A nanobody against a bacterial CHRD domain-containing protein: reading an interface one design at a time

The target is a CHRD domain-containing protein from bacteria, and the chain shown may be one domain of it. The binder is a nanobody.

Target sequence: MPRAPHTLEEVMSRRLRIVALSAAAAGATGLIALPNALAADGGRPITVEMTGAAERPGPGDPDGSGTASFRINPGQGRVCYTLTVQNIAPATAAHVHRAPTTLAGPVVIPLDPPTSGTSSGCADVTRALAKELIQSPGDFYINVHNAPFPPGAVRAQLG
Starting binder sequence: QVQLVESGGGLVQAGGSLRLSCAASGFTSNNKVMRWYRQAPGKEREWVAAIDVKSGSTYYADSVKGRFTISRDNAKNTVYLQMNSLKPEDTAVYYCNVLELIAEWDADEYWGQGTQVTVSA

In silico complex, binder last:
Amino acid sequence: MPRAPHTLEEVMSRRLRIVALSAAAAGATGLIALPNALAADGGRPITVEMTGAAERPGPGDPDGSGTASFRINPGQGRVCYTLTVQNIAPATAAHVHRAPTTLAGPVVIPLDPPTSGTSSGCADVTRALAKELIQSPGDFYINVHNAPFPPGAVRAQLG
Amino acid sequence: QVQLVESGGGLVQAGGSLRLSCAASGFTSNNKVMRWYRQAPGKEREWVAAIDVKSGSTYYADSVKGRFTISRDNAKNTVYLQMNSLKPEDTAVYYCNVLELIAEWDADEYWGQGTQVTVSA
Repeated sequence: MPRAPHTLEEVMSRRLRIVALSAAAAGATGLIALPNALAADGGRPITVEMTGAAERPGPGDPDGSGTASFRINPGQGRVCYTLTVQNIAPATAAHVHRAPTTLAGPVVIPLDPPTSGTSSGCADVTRALAKELIQSPGDFYINVHNAPFPPGAVRAQLG
Repeated sequence: QVQLVESGGGLVQAGGSLRLSCAASGFTSNNKVMRWYRQAPGKEREWVAAIDVKSGSTYYADSVKGRFTISRDNAKNTVYLQMNSLKPEDTAVYYCNVLELIAEWDADEYWGQGTQVTVSA
């Protein structure tokens, strides 16, 4: 096994390769009959699946998984979310960070951690950040931290 | 130069015990999480246990909870994994791993070279 990388672009080499996971769950038929409640919430929806393998510096928790659902309203500068996680030690923090898939980056939105497995809420952000999240979601990721994985237990890019 | 050296692996019969050690050197702070992973043949590497070196808090994967204990000796910069009630399913290469926190949510990660544990039926 290689030692710790100081440049993050090499992190993907551990597991054999690679399963890129980009997207697309089947539930991404997009149009998923939006639950009736979502039509009332406003904002642009994004839903992503978090894994430990996606974390940098990584990997995070190889047993961990989760889902992050967002509604992003750039006109109001508001991001509402629901986070659900499984098979990780209790979460201590959750964030949206700015970085591409291969790197870690700074926190841009603190979120309530899903300490008991689920959390939801809304954050106020600048309108510019909310617009950026919609226009360039691949420059951002959601993750969930816990004590055994302080840089992050599970992660997903927003785009 | 950071180094992690594992020792204590070996062959043991089911129901037996082993104690693994990981001696760490070259770190510049106590702000570290030291962890054990294992990898059985043909399987993905699996997290086993962690200890926050500063606070002493410990964490375990469900598969080992109650049987394994992680502990530390900060004076020796060493972490131990006491493995009791071993089962053939515990057979794996065991790796020491350290996250050295360099910012609140960022760390450098280091791996040892591994020590083999084999549990015979």

Every structure and every outcome here is computed; nothing has been measured, so read the binding effects as a model's expectations. Residues are counted sequentially along each chain, not by an antibody numbering scheme.

The site on the target is mostly loop. One stretch runs from P57 to D63 and is rich in proline and glycine, with acids at D61 and D63. A second runs from A147 to P151, with F149 among its prolines. Two strand histidines, H95 and H145, lie nearby. In the starting model, the binder's R35 (CDR1) hydrogen-bonds to the backbone of P148 and lies against F149. V33 (CDR1) touches P148 and P150. W47 (framework) covers P62, P148 and F149, while A50 and Y59 (CDR2) rest on P148, Y59 also reaching A147. From CDR3, L99 meets P151, L101 meets P150, and W105 sits among A93, H95 and H145.

Each design below changes the best binder so far, called the parent. A design predicted to bind better becomes the new parent; otherwise the parent stays.

The first design carries R35→W and D108→I. If this pair is applied to the binder, predicted binding goes down by a large margin, and the parent stays. R35 holds the backbone of P148 and packs against F149, whereas D108, in CDR3, only grazes the target's H6. With both changed, the model no longer places either residue with confidence. Tryptophan is large and aromatic but lacks arginine's charge, which probably costs the polar contact at P148.

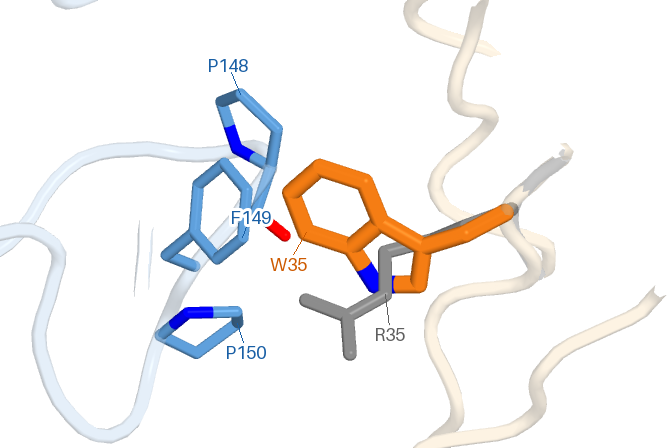
R35→W laid onto the parent's pose near target P148, F149 and P150, with the old side chain gray, the new one orange and the target blue. Each close-up shows one of several predicted models, with close polar atoms joined by dashes; the text goes by what most predictions agree on, which may be fewer bonds.

The next design combines A107→R and E109→I, both in CDR3. The variant is predicted to bind the target far worse, so the parent is unchanged. Before the change, A107 brushes P57 and P151, and E109 brushes G58 and P59; afterwards neither has a dependable position. A likely reason is bulk, since both contacts are slight and arginine is much larger than alanine. The pair doesn't show which substitution matters more.

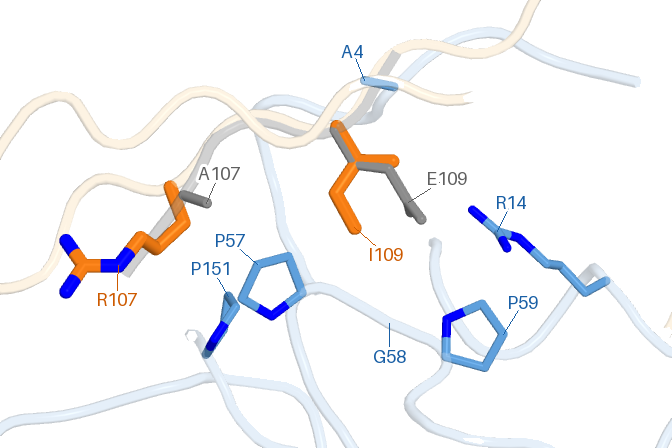
A107→R and E109→I laid onto the parent's pose, near target P57, G58, P59 and P151.

Now take R35→F with E109→V. Introduce them and what you get is, by prediction, a steep decline in binding; the parent is kept. The arginine's hydrogen bond to the P148 backbone is again at stake, and phenylalanine cannot make one through its side chain. E109 has only light contact with G58 and P59. The model gives no trustworthy pose for either new residue, so the blame can't be divided.

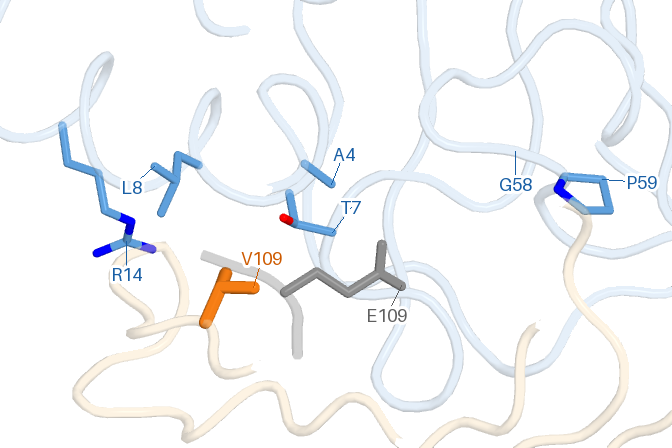
E109→V, with target residues including R14, G58 and P59.

Next come Y59→D, in CDR2, and L101→R, in CDR3. Next to the parent, this variant is predicted to bind far worse, and it is set aside. Y59 lies on A147 and P148, and L101 on P150, so both touch mostly nonpolar surface. Each substitution puts a charge where there was a largely hydrophobic contact, which plausibly explains the loss. Neither contact survives in a form the model trusts.

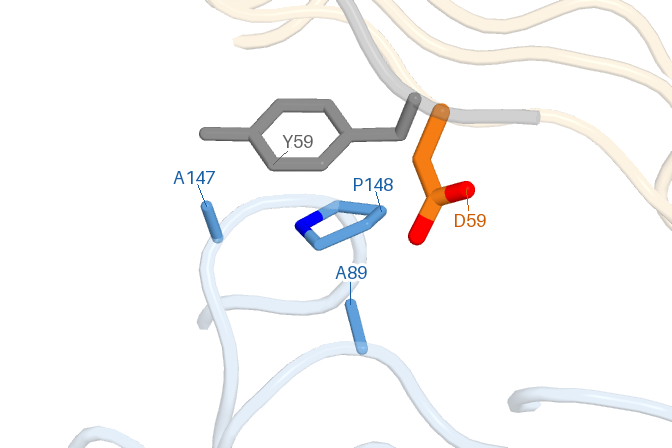
Y59→D, near target A89, A147 and P148.

The same two positions return in a gentler form, Y59→F with L101→Y. If these are applied to the binder, predicted binding goes down, plainly though not as drastically as with the charged pair. The parent stays. Phenylalanine keeps the ring of Y59 and loses its hydroxyl; tyrosine at 101 is larger and more polar than leucine. Either difference could matter against A147, P148 and P150, but the model settles on no pose that would tell us which.

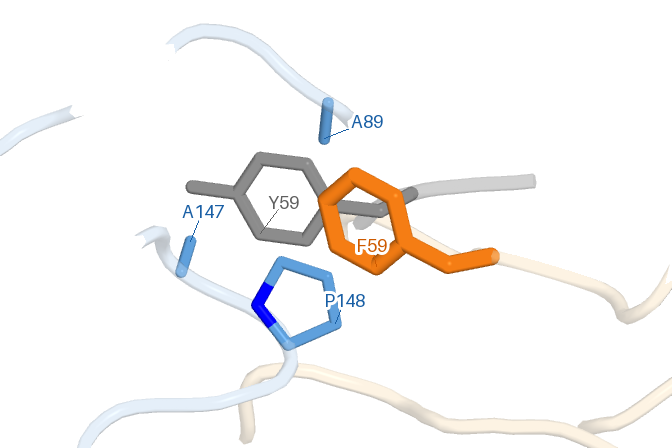
Y59→F, near target A89, A147 and P148.

The following design pairs S55→T, in CDR2, with D106→E, in CDR3. The variant is predicted to bind the target better, and it becomes the new parent. Both swaps are conservative: one hydroxyl residue for another, one acid for another. S55 has no steady contact before or after, and D106 gives up a light touch on P57 and P151. Elsewhere, Y37 gains a hydrogen bond to the backbone of P59, while R35 no longer packs on F149. D62 also comes close to the target's D63, a pairing of like charges that should not help. The new bond at P59 may account for part of the gain, though neither substitution makes it directly.

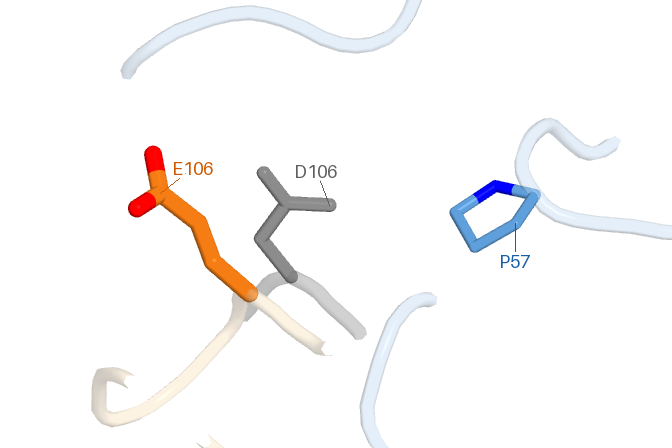
D106→E, near target P57.

With T55 and E106 in the parent, the next design makes E104→T and E106→D, the second of which restores the original aspartate. Introduce both and what you get is a large predicted decline in binding, so E104 and E106 remain. Neither glutamate has a steady partner on the target, and the variant has no reliable pose at either position. The contacts don't explain the size of the drop.

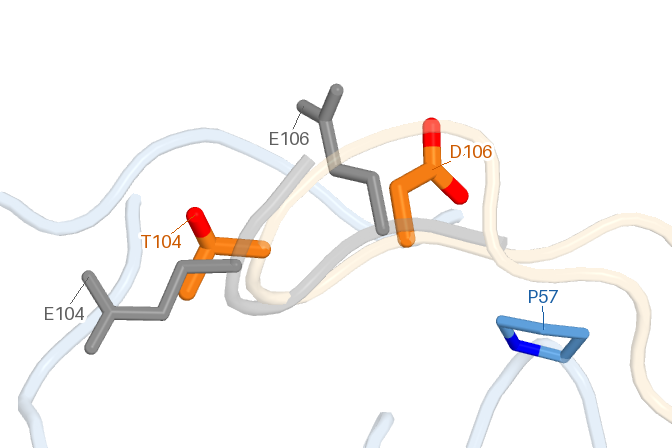
E106→D and E104→T, near target P57.

E104→T appears again, this time with K32→Y in CDR1. Next to the parent, the variant is predicted to bind worse, and the parent stands. K32 has no steady target contact, and neither does the tyrosine that replaces it. T104 comes just within reach of P150. Little at the interface accounts for the result, and losing the lysine's positive charge is only a possible factor.

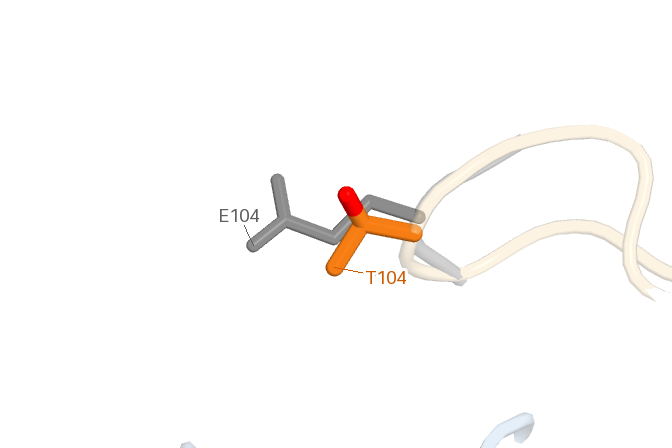
E104→T, with no target residue close enough to be drawn.

Now E104→T is joined by A103→R, its neighbor in CDR3. If the two are applied to the binder, predicted binding goes up by a large margin, and this design becomes the parent. R103 itself finds no steady partner, and T104 again only skims P150. The visible change is nearby: L99 now packs on P150 as well as P151, while V33 lets go of P150. That trade hardly explains so large a gain, and the pair can't be credited to one member.

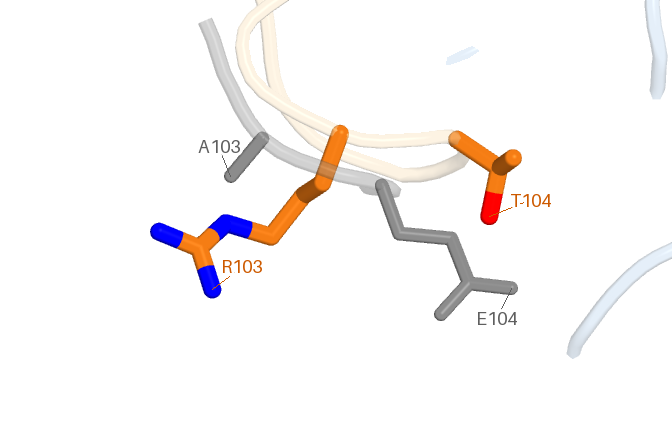
E104→T and A103→R, with the old binder laid onto the new pose and no target residue close enough to be drawn.

On this new parent, the next design tests R35→W with E106→F. The variant is predicted to bind the target far worse, and the parent is retained. R35 still hydrogen-bonds to the backbone of P148, and E106 lightly touches P150. Both new residues are aromatic and uncharged, and the model can't place either securely. Losing arginine's polar contact is the likelier cost, but the partner substitution leaves that open.

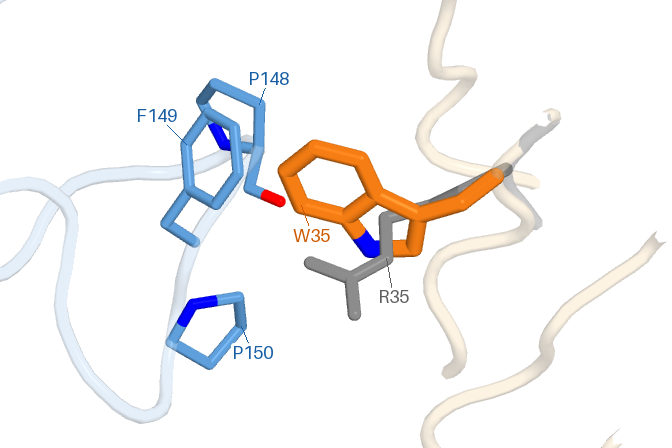
R35→W laid onto the parent's pose, near target P148, F149 and P150.

Two CDR3 residues change next, L101→R and W105→R. Introduce them and what you get is a severe predicted decline in binding; the parent keeps both originals. L101 rests on P150, and W105 now packs among H95, V107 and H145. Replacing two hydrophobic side chains with two charged ones probably gives up much of that packing. The model offers no firm pose for either arginine.

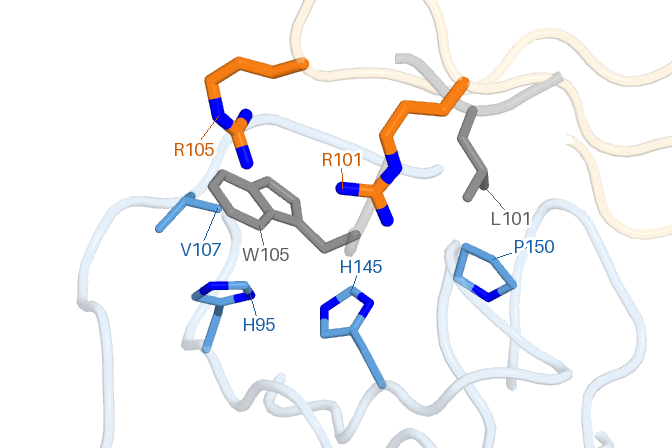
W105→R and L101→R laid onto the parent's pose, near target H95, V107, H145 and P150.

A milder pair follows, L99→M and W105→F. Next to the parent, this variant is predicted to bind far worse, and the parent remains. Both replacements are still hydrophobic, so polarity isn't the issue. Phenylalanine is smaller than tryptophan and may fill the space by H95, V107 and H145 less well. Methionine also takes leucine's place against P150 and P151, so the fault may lie at either position.

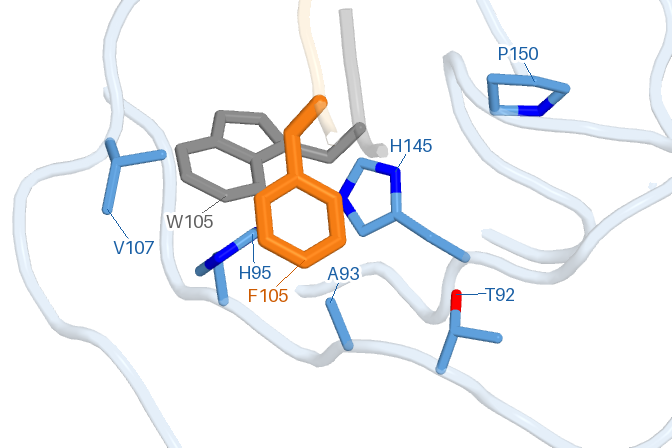
W105→F laid onto the parent's pose, near target H95, V107, H145 and P150.

The next design makes L99→I and E106→S. If they are applied to the binder, predicted binding goes down sharply, and neither is kept. Isoleucine has the same size and greasiness as leucine but a different shape, so a close fit against P150 and P151 may matter. Serine meanwhile removes the acid that skims P150. No confident placement emerges for either residue.

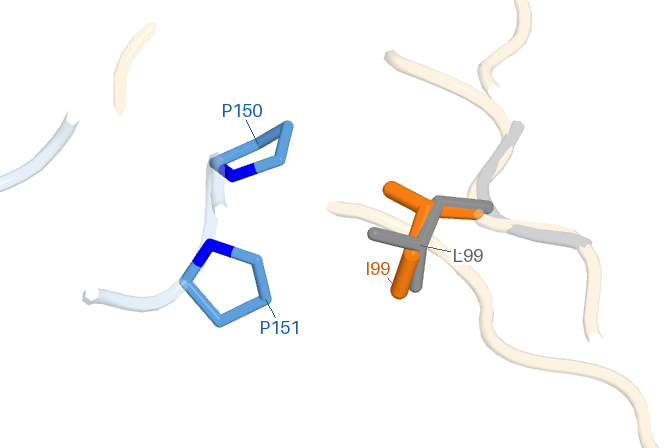
L99→I laid onto the parent's pose, near target P150 and P151.

L99→K and E106→P come together next. The variant is predicted to bind the target far worse, leaving the parent in place. Lysine brings a positive charge to a spot where leucine packs on two prolines, a plausible cause of trouble. Proline at 106 removes an acid and stiffens the loop, so it may contribute too. The model fixes neither residue in a convincing position.

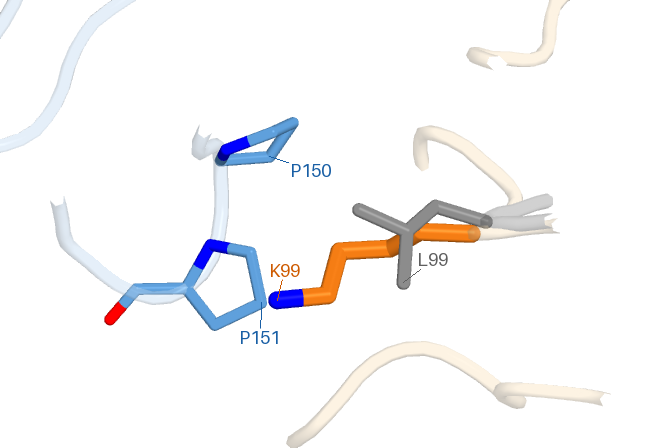
L99→K laid onto the parent's pose, near target P150 and P151.

Y59→S is then combined with L101→K. Introduce the pair and what you get is a large predicted decline in binding, so the parent carries on. Y59 now packs on A89, A147 and P148, and serine is too small to cover that much surface. Lysine at 101 also puts a charge beside P150. Either could be responsible, and neither is held in a clear pose.

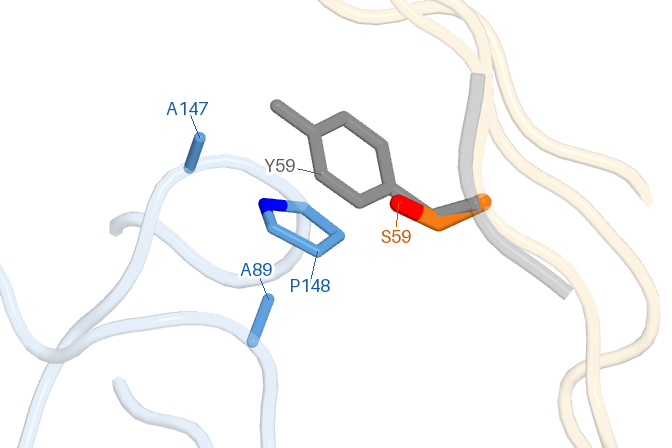
Y59→S, near target A89, A147 and P148.

The next pair is bulky and aromatic, L101→W and T104→F. Next to the parent, the variant is predicted to bind far worse, and it isn't adopted. L101 packs on P150 and T104 only glances off it. Two large rings in place of smaller side chains may crowd this part of CDR3, although the model's uncertain pose can't confirm that.

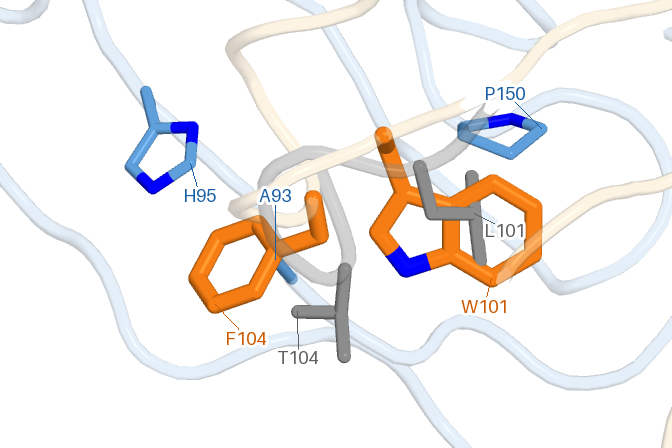
T104→F and L101→W laid onto the parent's pose, near target A93, H95 and P150.

Another design joins R35→N with E109→L. If both are applied to the binder, predicted binding goes down by a wide margin, and the parent stays. Asparagine is polar but shorter than arginine and uncharged, so it may not keep the hold on P148's backbone. E109 only grazes P57, and leucine there removes a negative charge. Neither new residue has a well-defined position.

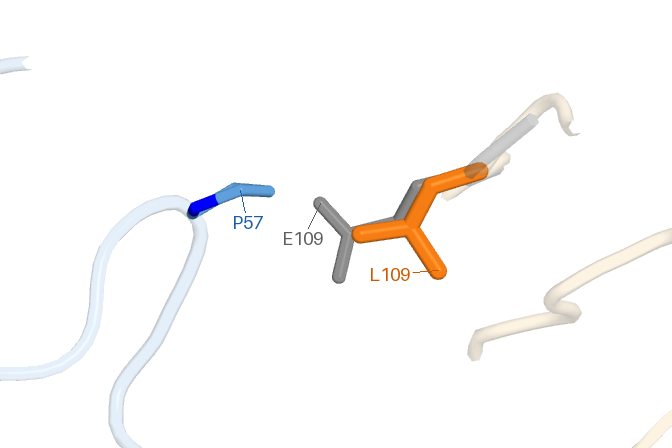
E109→L laid onto the parent's pose, near target P57.

The best design overall is therefore the parent carrying S55→T, A103→R, E104→T and D106→E, predicted to bind far better than the starting binder.

Final binder sequence: QVQLVESGGGLVQAGGSLRLSCAASGFTSNNKVMRWYRQAPGKEREWVAAIDVKTGSTYYADSVKGRFTISRDNAKNTVYLQMNSLKPEDTAVYYCNVLELIRTWEADEYWGQGTQVTVSA

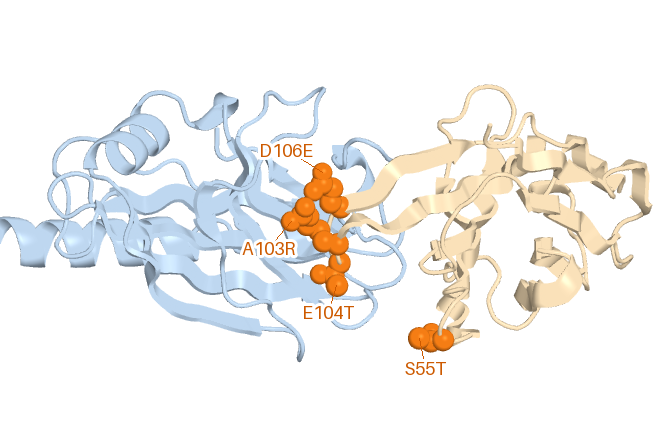
The whole final complex, target pale blue and binder pale orange, with the side chains that differ from the start as orange spheres.

What does this target want from a binder? The predictions favor a largely hydrophobic face set against its proline-rich loops, with a few polar anchors. At 99 and 101, leucine is the choice to keep against P150 and P151: charged, aromatic and even similar hydrophobic replacements all did worse, though always alongside another change. At 105, tryptophan suits the pocket of H95, V107 and H145, and neither arginine nor phenylalanine replaced it successfully. At 59, tyrosine covers A89, A147 and P148, where an acid, a serine and a phenylalanine all came with losses. W47 and A50 add packing on the same loops but were never varied.

At 35, arginine's hydrogen bond to the P148 backbone looks worth protecting, since tryptophan, phenylalanine and asparagine all accompanied large declines. Y37 adds a similar hold on P59. The closeness of D62 to the target's D63 is a remaining weakness, and it is untested.

The predicted gains came from positions with little or no direct contact, 55, 103, 104 and 106, so the edge of an interface deserves attention too. Their effects depend on company: E104→T appears in two losing pairs and one winning one. Avoid charge on the proline-facing positions, and be wary of hydrophobic replacements for the acids at 106 and 109. Because every design changed two residues at once, treat these as leanings to test one substitution at a time.